User: The target is the Sporulation initiation factor Spo0A C-terminal domain-containing protein from Eubacteriales.

Target sequence: MEKSERIIRTIIGAEKANTHALALSVEVMADLLFRQKIPMDDIYVGSDVYPVVAKRSGKSLTAATRQIERTANLCLDALHSPLAKQYIGRTISARPTPRMLIIYLAFYVHFDKPFFEVIQEHPSLLF

Starting binder sequence: MKNIDKEMEELLKFLENGGISKKRIKFLEKFVKQMLEIFKEDNGDKKFIEFLERVQKALKELQ

Here is the predicted structure of the unmutated complex.
């Protein structure tokens, strides 16, 4: 949890951002991917991630969803070339969805390596 | 053969033998197409690009 919040704060570059909801989303996603071994394409953030975050944070699903996606968009706004290479493993040409950002961050938190490096080393993680 | 090469060949065999559900095939084909575009744009590892191309072919043949 502290690692996820630290990484998100580092990307956004501000202490003022509320990182908790997005950080929980990243931890829930990492558990689904790496402990439960659910394939990436079988994870639906609207049913498998956001409701869990809402329950754990004592918020409605609507409020949790808004907060998660707002903070994800702050990350996406800040992920220019050097940070994108560091945390995702490539320069972003097409803007990722909040779901893909949560997946990228879950990979980084779990492996201490960016998504695009990890999948070349462990291609089975894609399926 | 390197461990990564073994993993790639075992995964391709798994896919070719119908190891994934039909529901997943259509989503995975789209995802692999996106990954190919990304790795080709980045002039990425040729072996990994060839692997993804073989995965894409396998997924198309399963449809």
């Amino acid at each position: 949890m502290e690692k996820s919040e630290r990484i998100i704060r580092t990307i956004i570059g501000a202490e003022k951002a509320n990182t908790h909801a997005l950080a929980l989303s990243v931890e829930v996603m990492a558990d689904l991917l790496f402990r439960q071994k659910i394939p990436m394409d079988d994870i639906y953030v609207g049913s498998d991630v956001y409701p869990v975050v809402a329950k754990r944070s004592g918020k409605s699903l609507t409020a949790a969803t808004r907060q998660i996606e707002r903070t994800a968009n702050l990350c996406l706004d800040a992920l220019h070339s050097p940070l994108a290479k560091q945390y995702i493993g490539r320069t972003i040409s097409a803007r990722p969805t909040p779901r893909m950002l949560i997946i990228y961050l879950a990979f980084y938190v779990h492996f201490d390596k960016p998504f695009f490096e990890v999948i070349q080393e462990h291609p089975s993680l894609l399926f | 053969m390197k461990n990564i090469d073994k993993e790639m060949e075992e995964l391709l065999k798994f896919l070719e033998n119908g190891g994934i559900s039909k529901k997943r095939i259509k989503f995975l084909e789209k995802f692999v197409k996106q990954m190919l575009e990304i790795f080709k744009e980045d002039n990425g590892d040729k072996k990994f690009i060839e692997f993804l191309e073989r995965v894409q072919k396998a997924l198309k043949e399963l449809q």

Model: Every structure and every effect on binding here is a computational prediction, with nothing measured.

User: The binder's Leu28, in helix 2, touches the target's Asp41 and Phe127, and its loop residue Asp45 grazes Gln120. Would L28Y+D45Q be a step backward?

Model: Yes, predicted binding worsens, so the starting design remains the template. Tyr28 hydrogen-bonds to the target's Asp41 and Leu126 backbone, and the Gln45 backbone to Gln120. However, the binder's Phe31 loses Met40 and its Phe51 loses Phe127. The new bonds may not repay that lost packing.

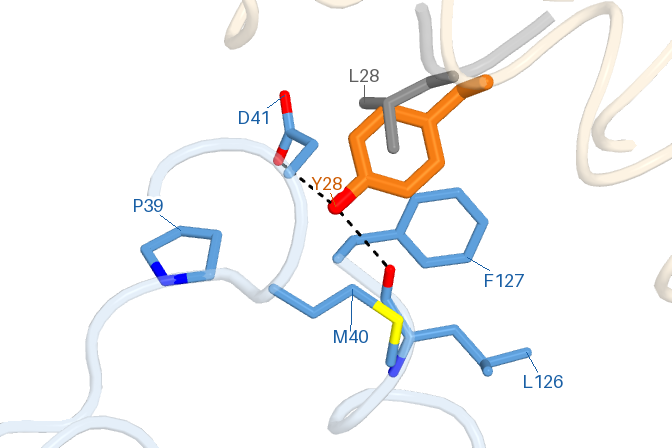
L28Y beside the target's Asp41, Leu126 and Phe127, with the old side chain gray, the new one orange and target residues blue. Each close-up shows one of several predicted models, with close polar atoms joined by dashes; only those that persist from model to model count as bonds in the text.

User: In binder helix 2, Ile38 touches the target's Arg90 and Phe116, Glu41 and Asp42 form salt bridges with Arg90, and Glu41 hydrogen-bonds to Ser93. How do you rate I38W+E41Q+D42F?

Model: Most likely harmful to predicted binding. Trp38 keeps the same partners, but Gln41 and Phe42 cannot form salt bridges, and the Ser93 bond goes. Leaving the target's Arg90 without acidic partners is a plausible cause.

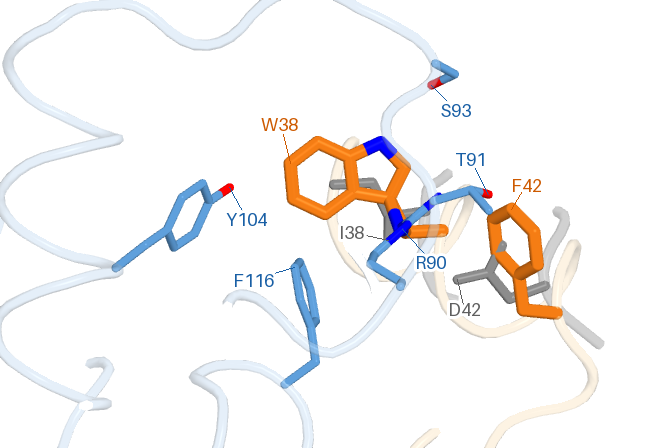
I38W and D42F near the target's Arg90, Ser93 and Phe116.

User: The binder's Phe51, in helix 3, rests against the target's Pro123 and Phe127. Which binds more strongly, F51W or the template?

Model: The template, in the prediction. Trp51 keeps both partners, so the contacts don't explain the drop.

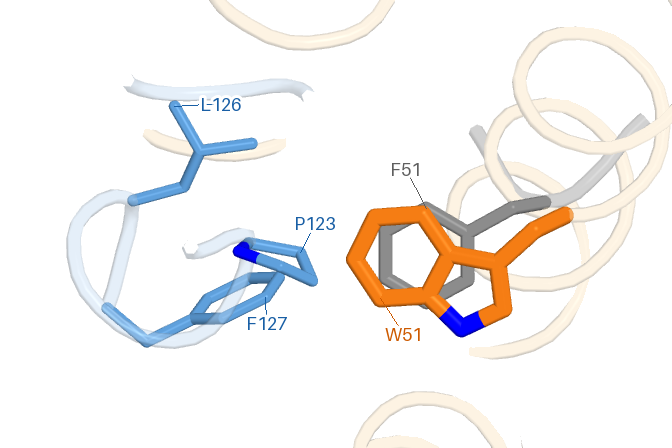
F51W with the target's Pro123, Leu126 and Phe127.

User: Does I38E+F51V make a better or worse binder? These binder residues touch the target's Arg90 and Phe116, and Pro123 and Phe127, respectively.

Model: A much worse one, by prediction, with no reliable bound arrangement. Putting a charge beside Phe116 and removing a ring beside Phe127 could both undermine hydrophobic packing.

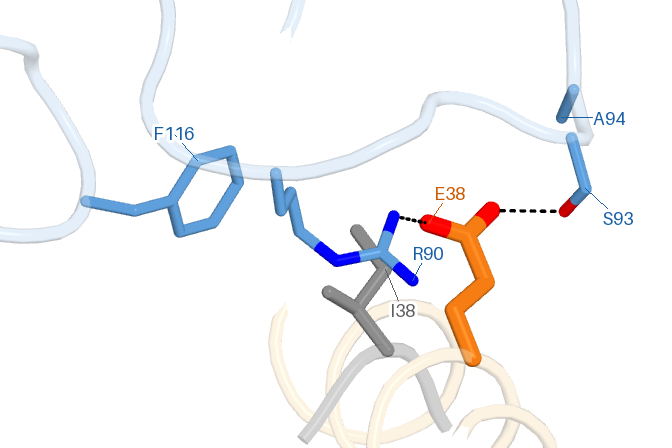
I38E near the target's Arg90 and Phe116.

User: The binder's Leu11, in helix 1, touches the target's Phe127. Does the L11I variant bind more tightly than the template?

Model: Yes, it is predicted to bind far more tightly and becomes the template. Ile11 reaches Pro123 and Ser124 as well as Phe127, and the binder's Lys23 gains a hydrogen bond to Tyr44. A side chain branching close to the backbone may fit the target's tail better.

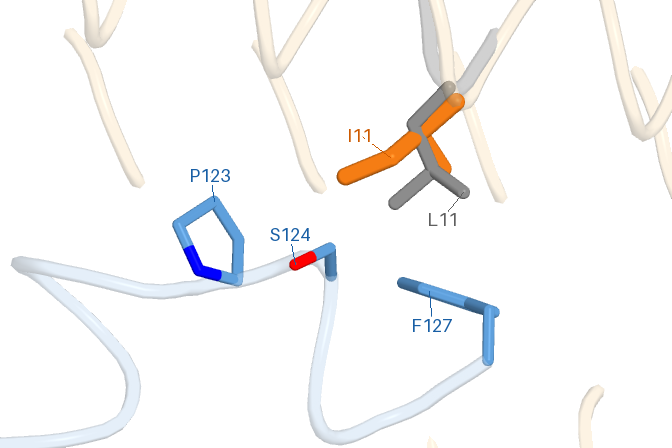
L11I against the target's Pro123, Ser124 and Phe127.

User: The binder's Phe27, in helix 2, touches the target's Asp41, while Ala58 in helix 3 has no lasting contact. With F27Y+A58I, is binding predicted to drop?

Model: No, it is predicted to rise, and both changes join the template. Neither new residue holds a steady target contact, and the binder's Lys23 loses its bond to Tyr44, so the contacts leave the gain unexplained.

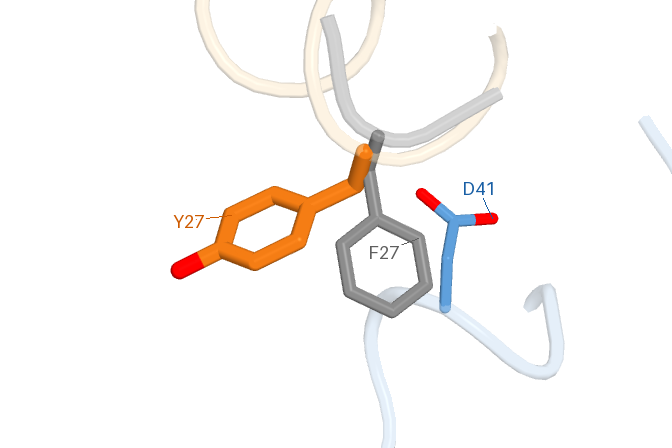
F27Y near the target's Asp41.

User: The binder's Leu28 still lies against the target's Asp41 and Phe127. Would L28Y alone be a step backward?

Model: Yes, predicted binding worsens sharply. Tyr28 hydrogen-bonds to Asp41 and still touches Phe127, but the binder's Val32 loses Phe127 and its Arg24 no longer bonds to that residue's backbone. The larger ring probably disturbs how Phe127 sits.

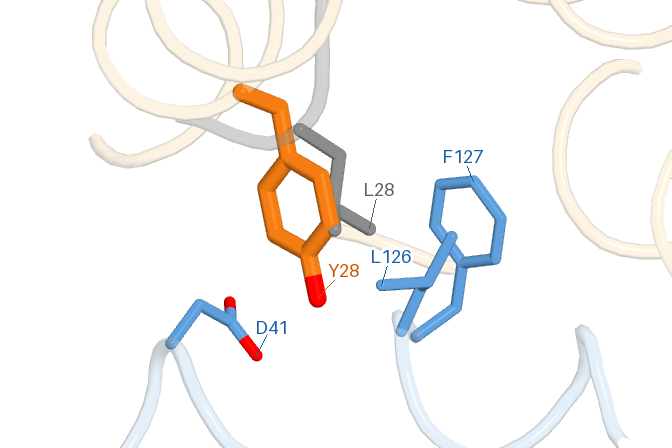
L28Y with the target's Asp41, Leu126 and Phe127.

User: The binder's Arg24, in helix 2, forms salt bridges with the target's Asp41 and Asp42, touches Pro39 and bonds to the Phe127 backbone. Val55 in helix 3 touches Phe127. Rate R24F+V55P.

Model: Most likely very harmful, as no dependable complex is predicted. Phenylalanine cannot replace arginine's charge, and proline tends to break helices, so either could be responsible.

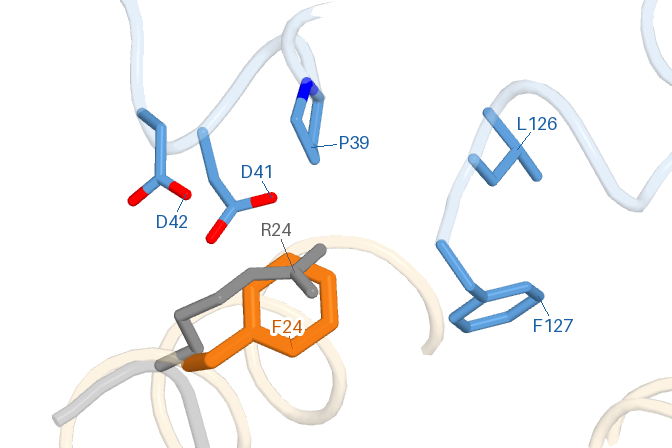
R24F, laid onto the earlier design's pose, near the target's Asp41, Asp42 and Phe127.

User: The binder's Leu28 meets the target's Asp41 and Phe127, Ile38 meets Arg90 and Phe116, and Asp45 brushes Gln120. How does L28Y+I38M+D45E rank against the template?

Model: The template is predicted to bind much more strongly. Met38 keeps its partners, Glu45 touches Gln120, and Tyr28 bonds to Asp41 and the Leu126 backbone. Yet the binder's Arg24 and Val32 lose Phe127, as with L28Y alone, suggesting the same problem.

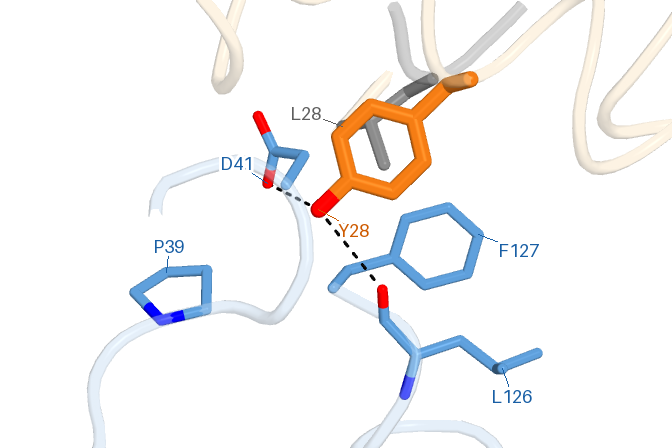
L28Y among the target's Pro39, Asp41, Leu126 and Phe127.

User: The binder's Arg24 links the target's Asp41, Asp42 and Phe127. Is R24H a better or worse binder?

Model: A far worse one, as modelled. His24 keeps only a hydrogen bond to the target's Asp42, and the binder's Val32 loses Phe127. Histidine is shorter and mostly uncharged, which probably explains the missing salt bridges.

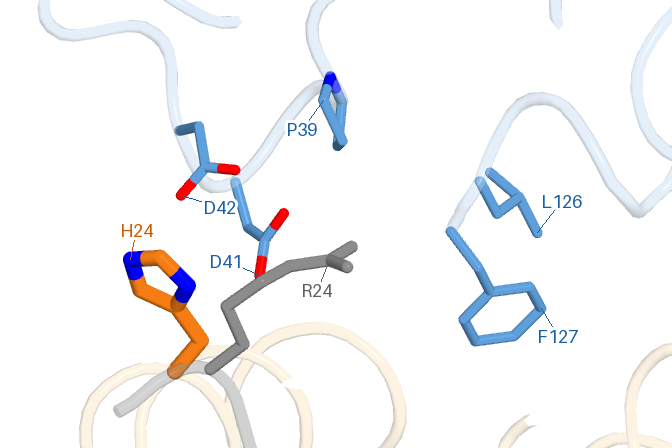
R24H near the target's Asp41, Asp42 and Phe127.

User: Does R24Q, replacing that same salt-bridging arginine, bind more tightly than the template?

Model: No, far less tightly in the prediction. Gln24 merely touches the target's Asp41, and the binder's Val32 again loses Phe127. Polarity seems insufficient here without arginine's reach and positive charge.

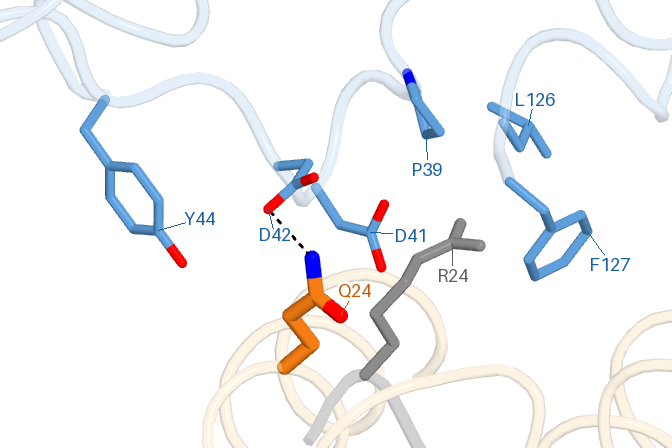
R24Q near the target's Asp41, Asp42 and Phe127.

User: Next door, the binder's Lys23 only skims the target's Tyr44. Is binding predicted to drop with K23Y?

Model: No, it is predicted to stay about level, and the template keeps lysine. Tyr23 hydrogen-bonds to the target's Asp42, apparently trading one peripheral contact for another.

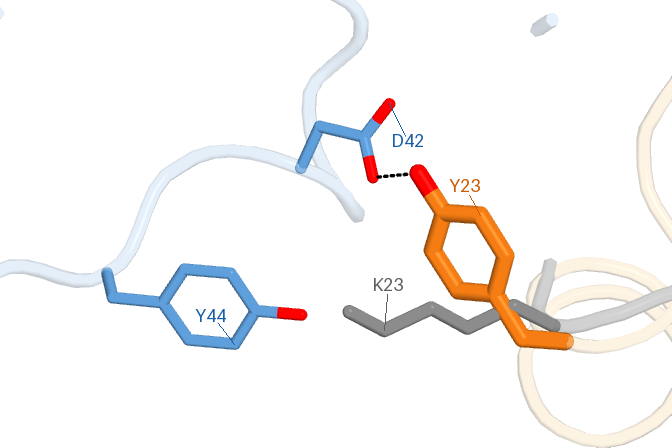
K23Y with the target's Asp42 and Tyr44.

User: The binder's Val32, in helix 2, and Phe51 both touch the target's Phe127, and Phe51 also meets Pro123. Would V32A+F51V be a step backward?

Model: Yes, computed binding worsens. Val51 keeps Pro123, but neither smaller residue reaches Phe127, and the binder's Leu15 and Arg24 lose it too. Although its Phe14 gains that contact, the pocket around the target's ring probably loosens.

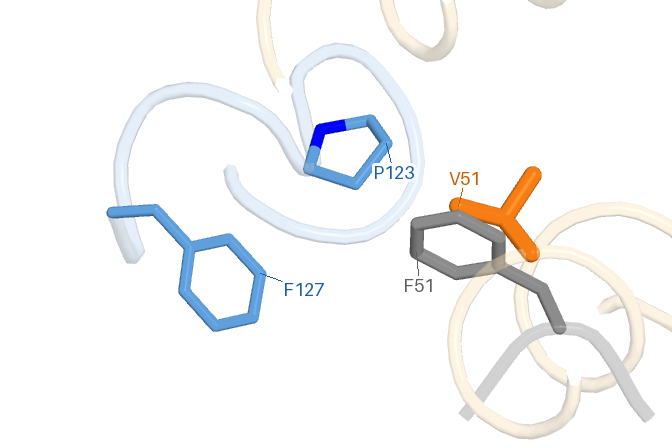
F51V beside the target's Pro123 and Phe127.

User: The binder's Val32 and Val55 flank the target's Phe127, and its Glu41 pairs with Arg90. Rate V32F+E41Y+V55Y.

Model: Most likely very harmful to predicted binding. Phe32 and Tyr55 still touch Phe127, and Phe32 adds Leu126, while Tyr41 gives up the salt bridge and rests on Ser93. Crowding, the lost charge or both may be at fault.

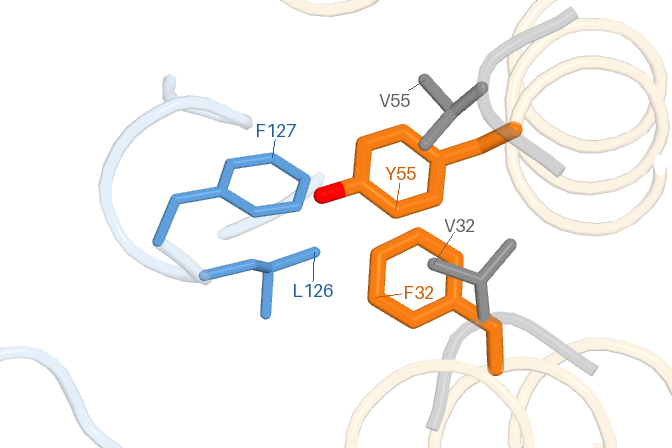
V32F and V55Y around the target's Leu126 and Phe127.

User: The binder's Leu15, in helix 1, touches the target's Phe127, and Phe48 in helix 3 covers Ile119 and Gln120. Which is stronger, L15Y+F48Q or the template?

Model: The template, by a wide predicted margin. The variant has no trustworthy placement on the target. Gln48 may strip hydrophobic cover from Ile119, or Tyr15 may crowd Phe127.

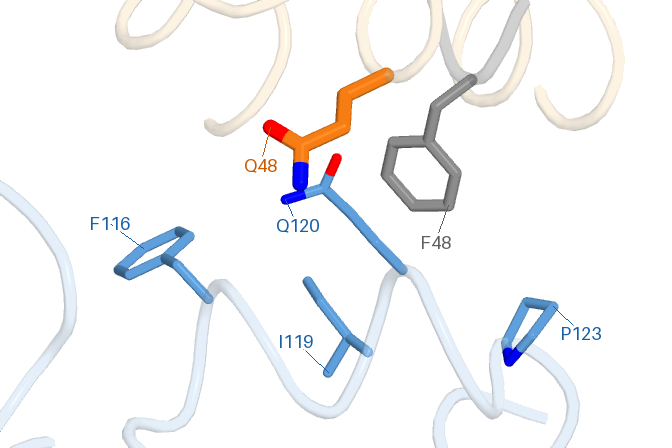
F48Q, laid onto the earlier design's pose, near the target's Ile119 and Gln120.

User: The binder's Ile4, early in helix 1, touches the target's Glu121 and Pro123. Does I4V make it better or worse?

Model: Neither; predicted binding stays comparable, and the template is unchanged. Val4 keeps Glu121 but loses Pro123, suggesting that contact matters little.

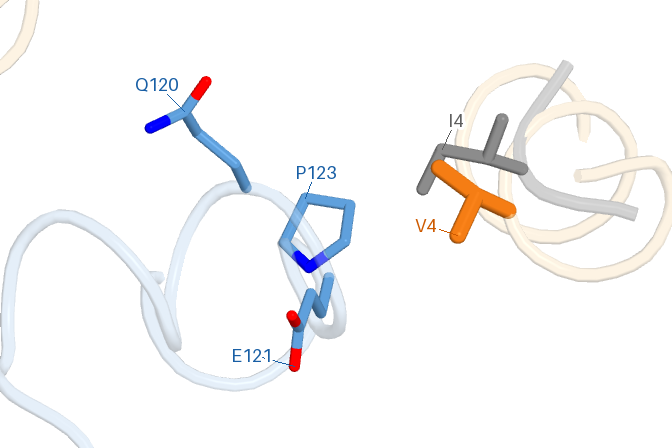
I4V near the target's Glu121 and Pro123.

User: The binder's Ile11 touches the target's Pro123, Ser124 and Phe127. In helix 2, Phe31 meets Met40 and Leu126, and Phe39 meets Phe116, Ile119 and Gln120. Does I11L+F31L+F39N bind more tightly?

Model: No, it is predicted to bind far less tightly. Leu11 loses Phe127 and Leu31 loses Leu126. Asn39 keeps only Phe116 of its old partners and bonds to the target's Arg90, which loses its salt bridges to the binder. Thinner hydrophobic packing probably contributes, but no single change can be blamed.

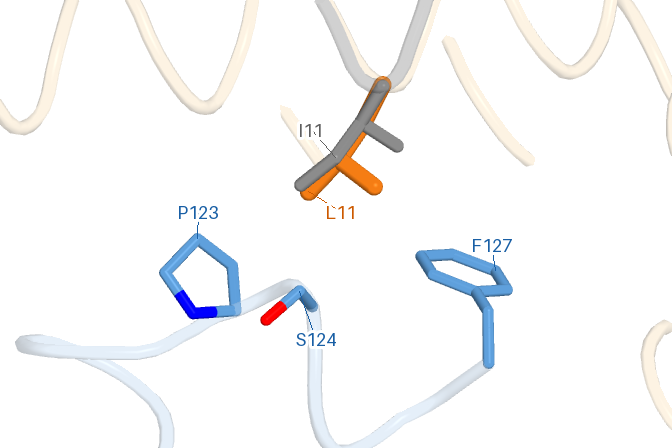
I11L with the target's Pro123, Ser124 and Phe127.

User: The binder's Lys23 grazes the target's Tyr44, and its Phe39 spans Phe116, Ile119 and Gln120. Is binding predicted to drop with K23Q+F39V?

Model: Yes, it is predicted to drop steeply. Gln23 makes no lasting contact, and Val39 only brushes Gln120. Since position 23 tolerates tyrosine, losing the ring at 39 is the likelier cause.

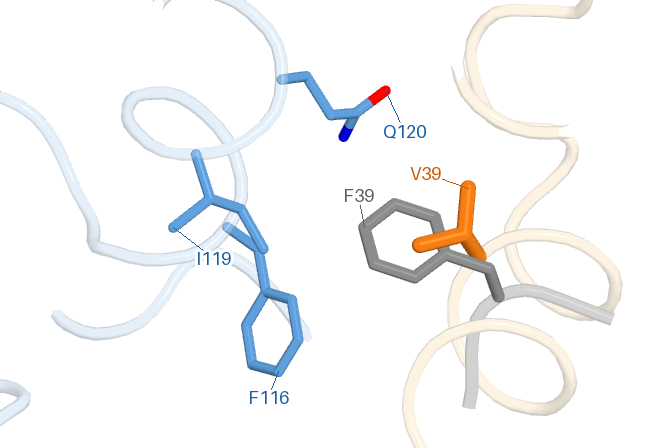
F39V facing the target's Phe116, Ile119 and Gln120.

User: The binder's Met1 has no stable contact, Ile11 touches the target's Pro123, Ser124 and Phe127, and Asp45 skims Gln120. Would M1N+I11V+D45N be a step backward?

Model: No, it is a predicted step forward and becomes the template. Asn1 stays clear of the target, Val11 keeps Ser124 and Phe127, and Asn45 hydrogen-bonds to Gln120. The binder's Met8 gains Pro123 as Ile4 and Val11 lose it, and Lys23 bonds to Tyr44 again. The new bonds may help, though the changes cannot be separated.

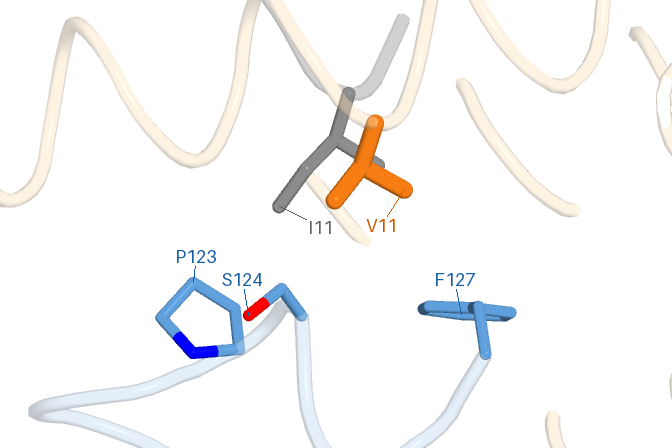
I11V beside the target's Pro123, Ser124 and Phe127.

User: Which design is best overall?

Model: That last variant, which carries M1N+L11V+F27Y+D45N+A58I relative to the start. It is predicted to bind far better, with a confidently modelled interface.

Its sequence is: NKNIDKEMEEVLKFLENGGISKKRIKYLEKFVKQMLEIFKEDNGNKKFIEFLERVQKILKELQ

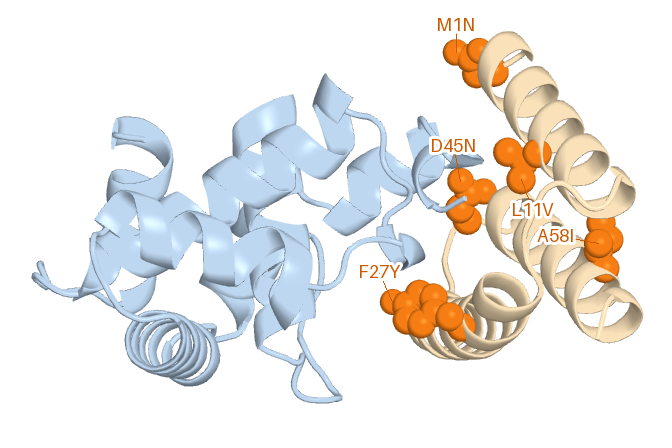
The final complex, with the target pale blue, the binder pale orange and side chains that differ from the start as orange spheres.

User: What does this target want from a binder?

Model: The predictions favor a snug hydrophobic pocket for the target's Phe127, lined by the binder's Leu28, Val32, Phe51 and Val55, with isoleucine or valine at 11. They also favor binder Phe39 and Phe48 over the target's Phe116, Ile119 and Gln120, and Phe31 against Met40 and Leu126, although those rings are only replaced alongside other changes.

Around that core, they favor binder Arg24 facing the target's Asp41 and Asp42 and, less certainly, acids at binder positions 41 and 42 facing Arg90, with Asn45 beside Gln120. Binder positions 4 and 23 appear to have some freedom.

The predictions argue against replacing Arg24, enlarging Leu28 to tyrosine or Phe51 to tryptophan, and shrinking the interface phenylalanines. An added hydrogen bond appears to be a poor trade if it disturbs the fit around the target's Phe127.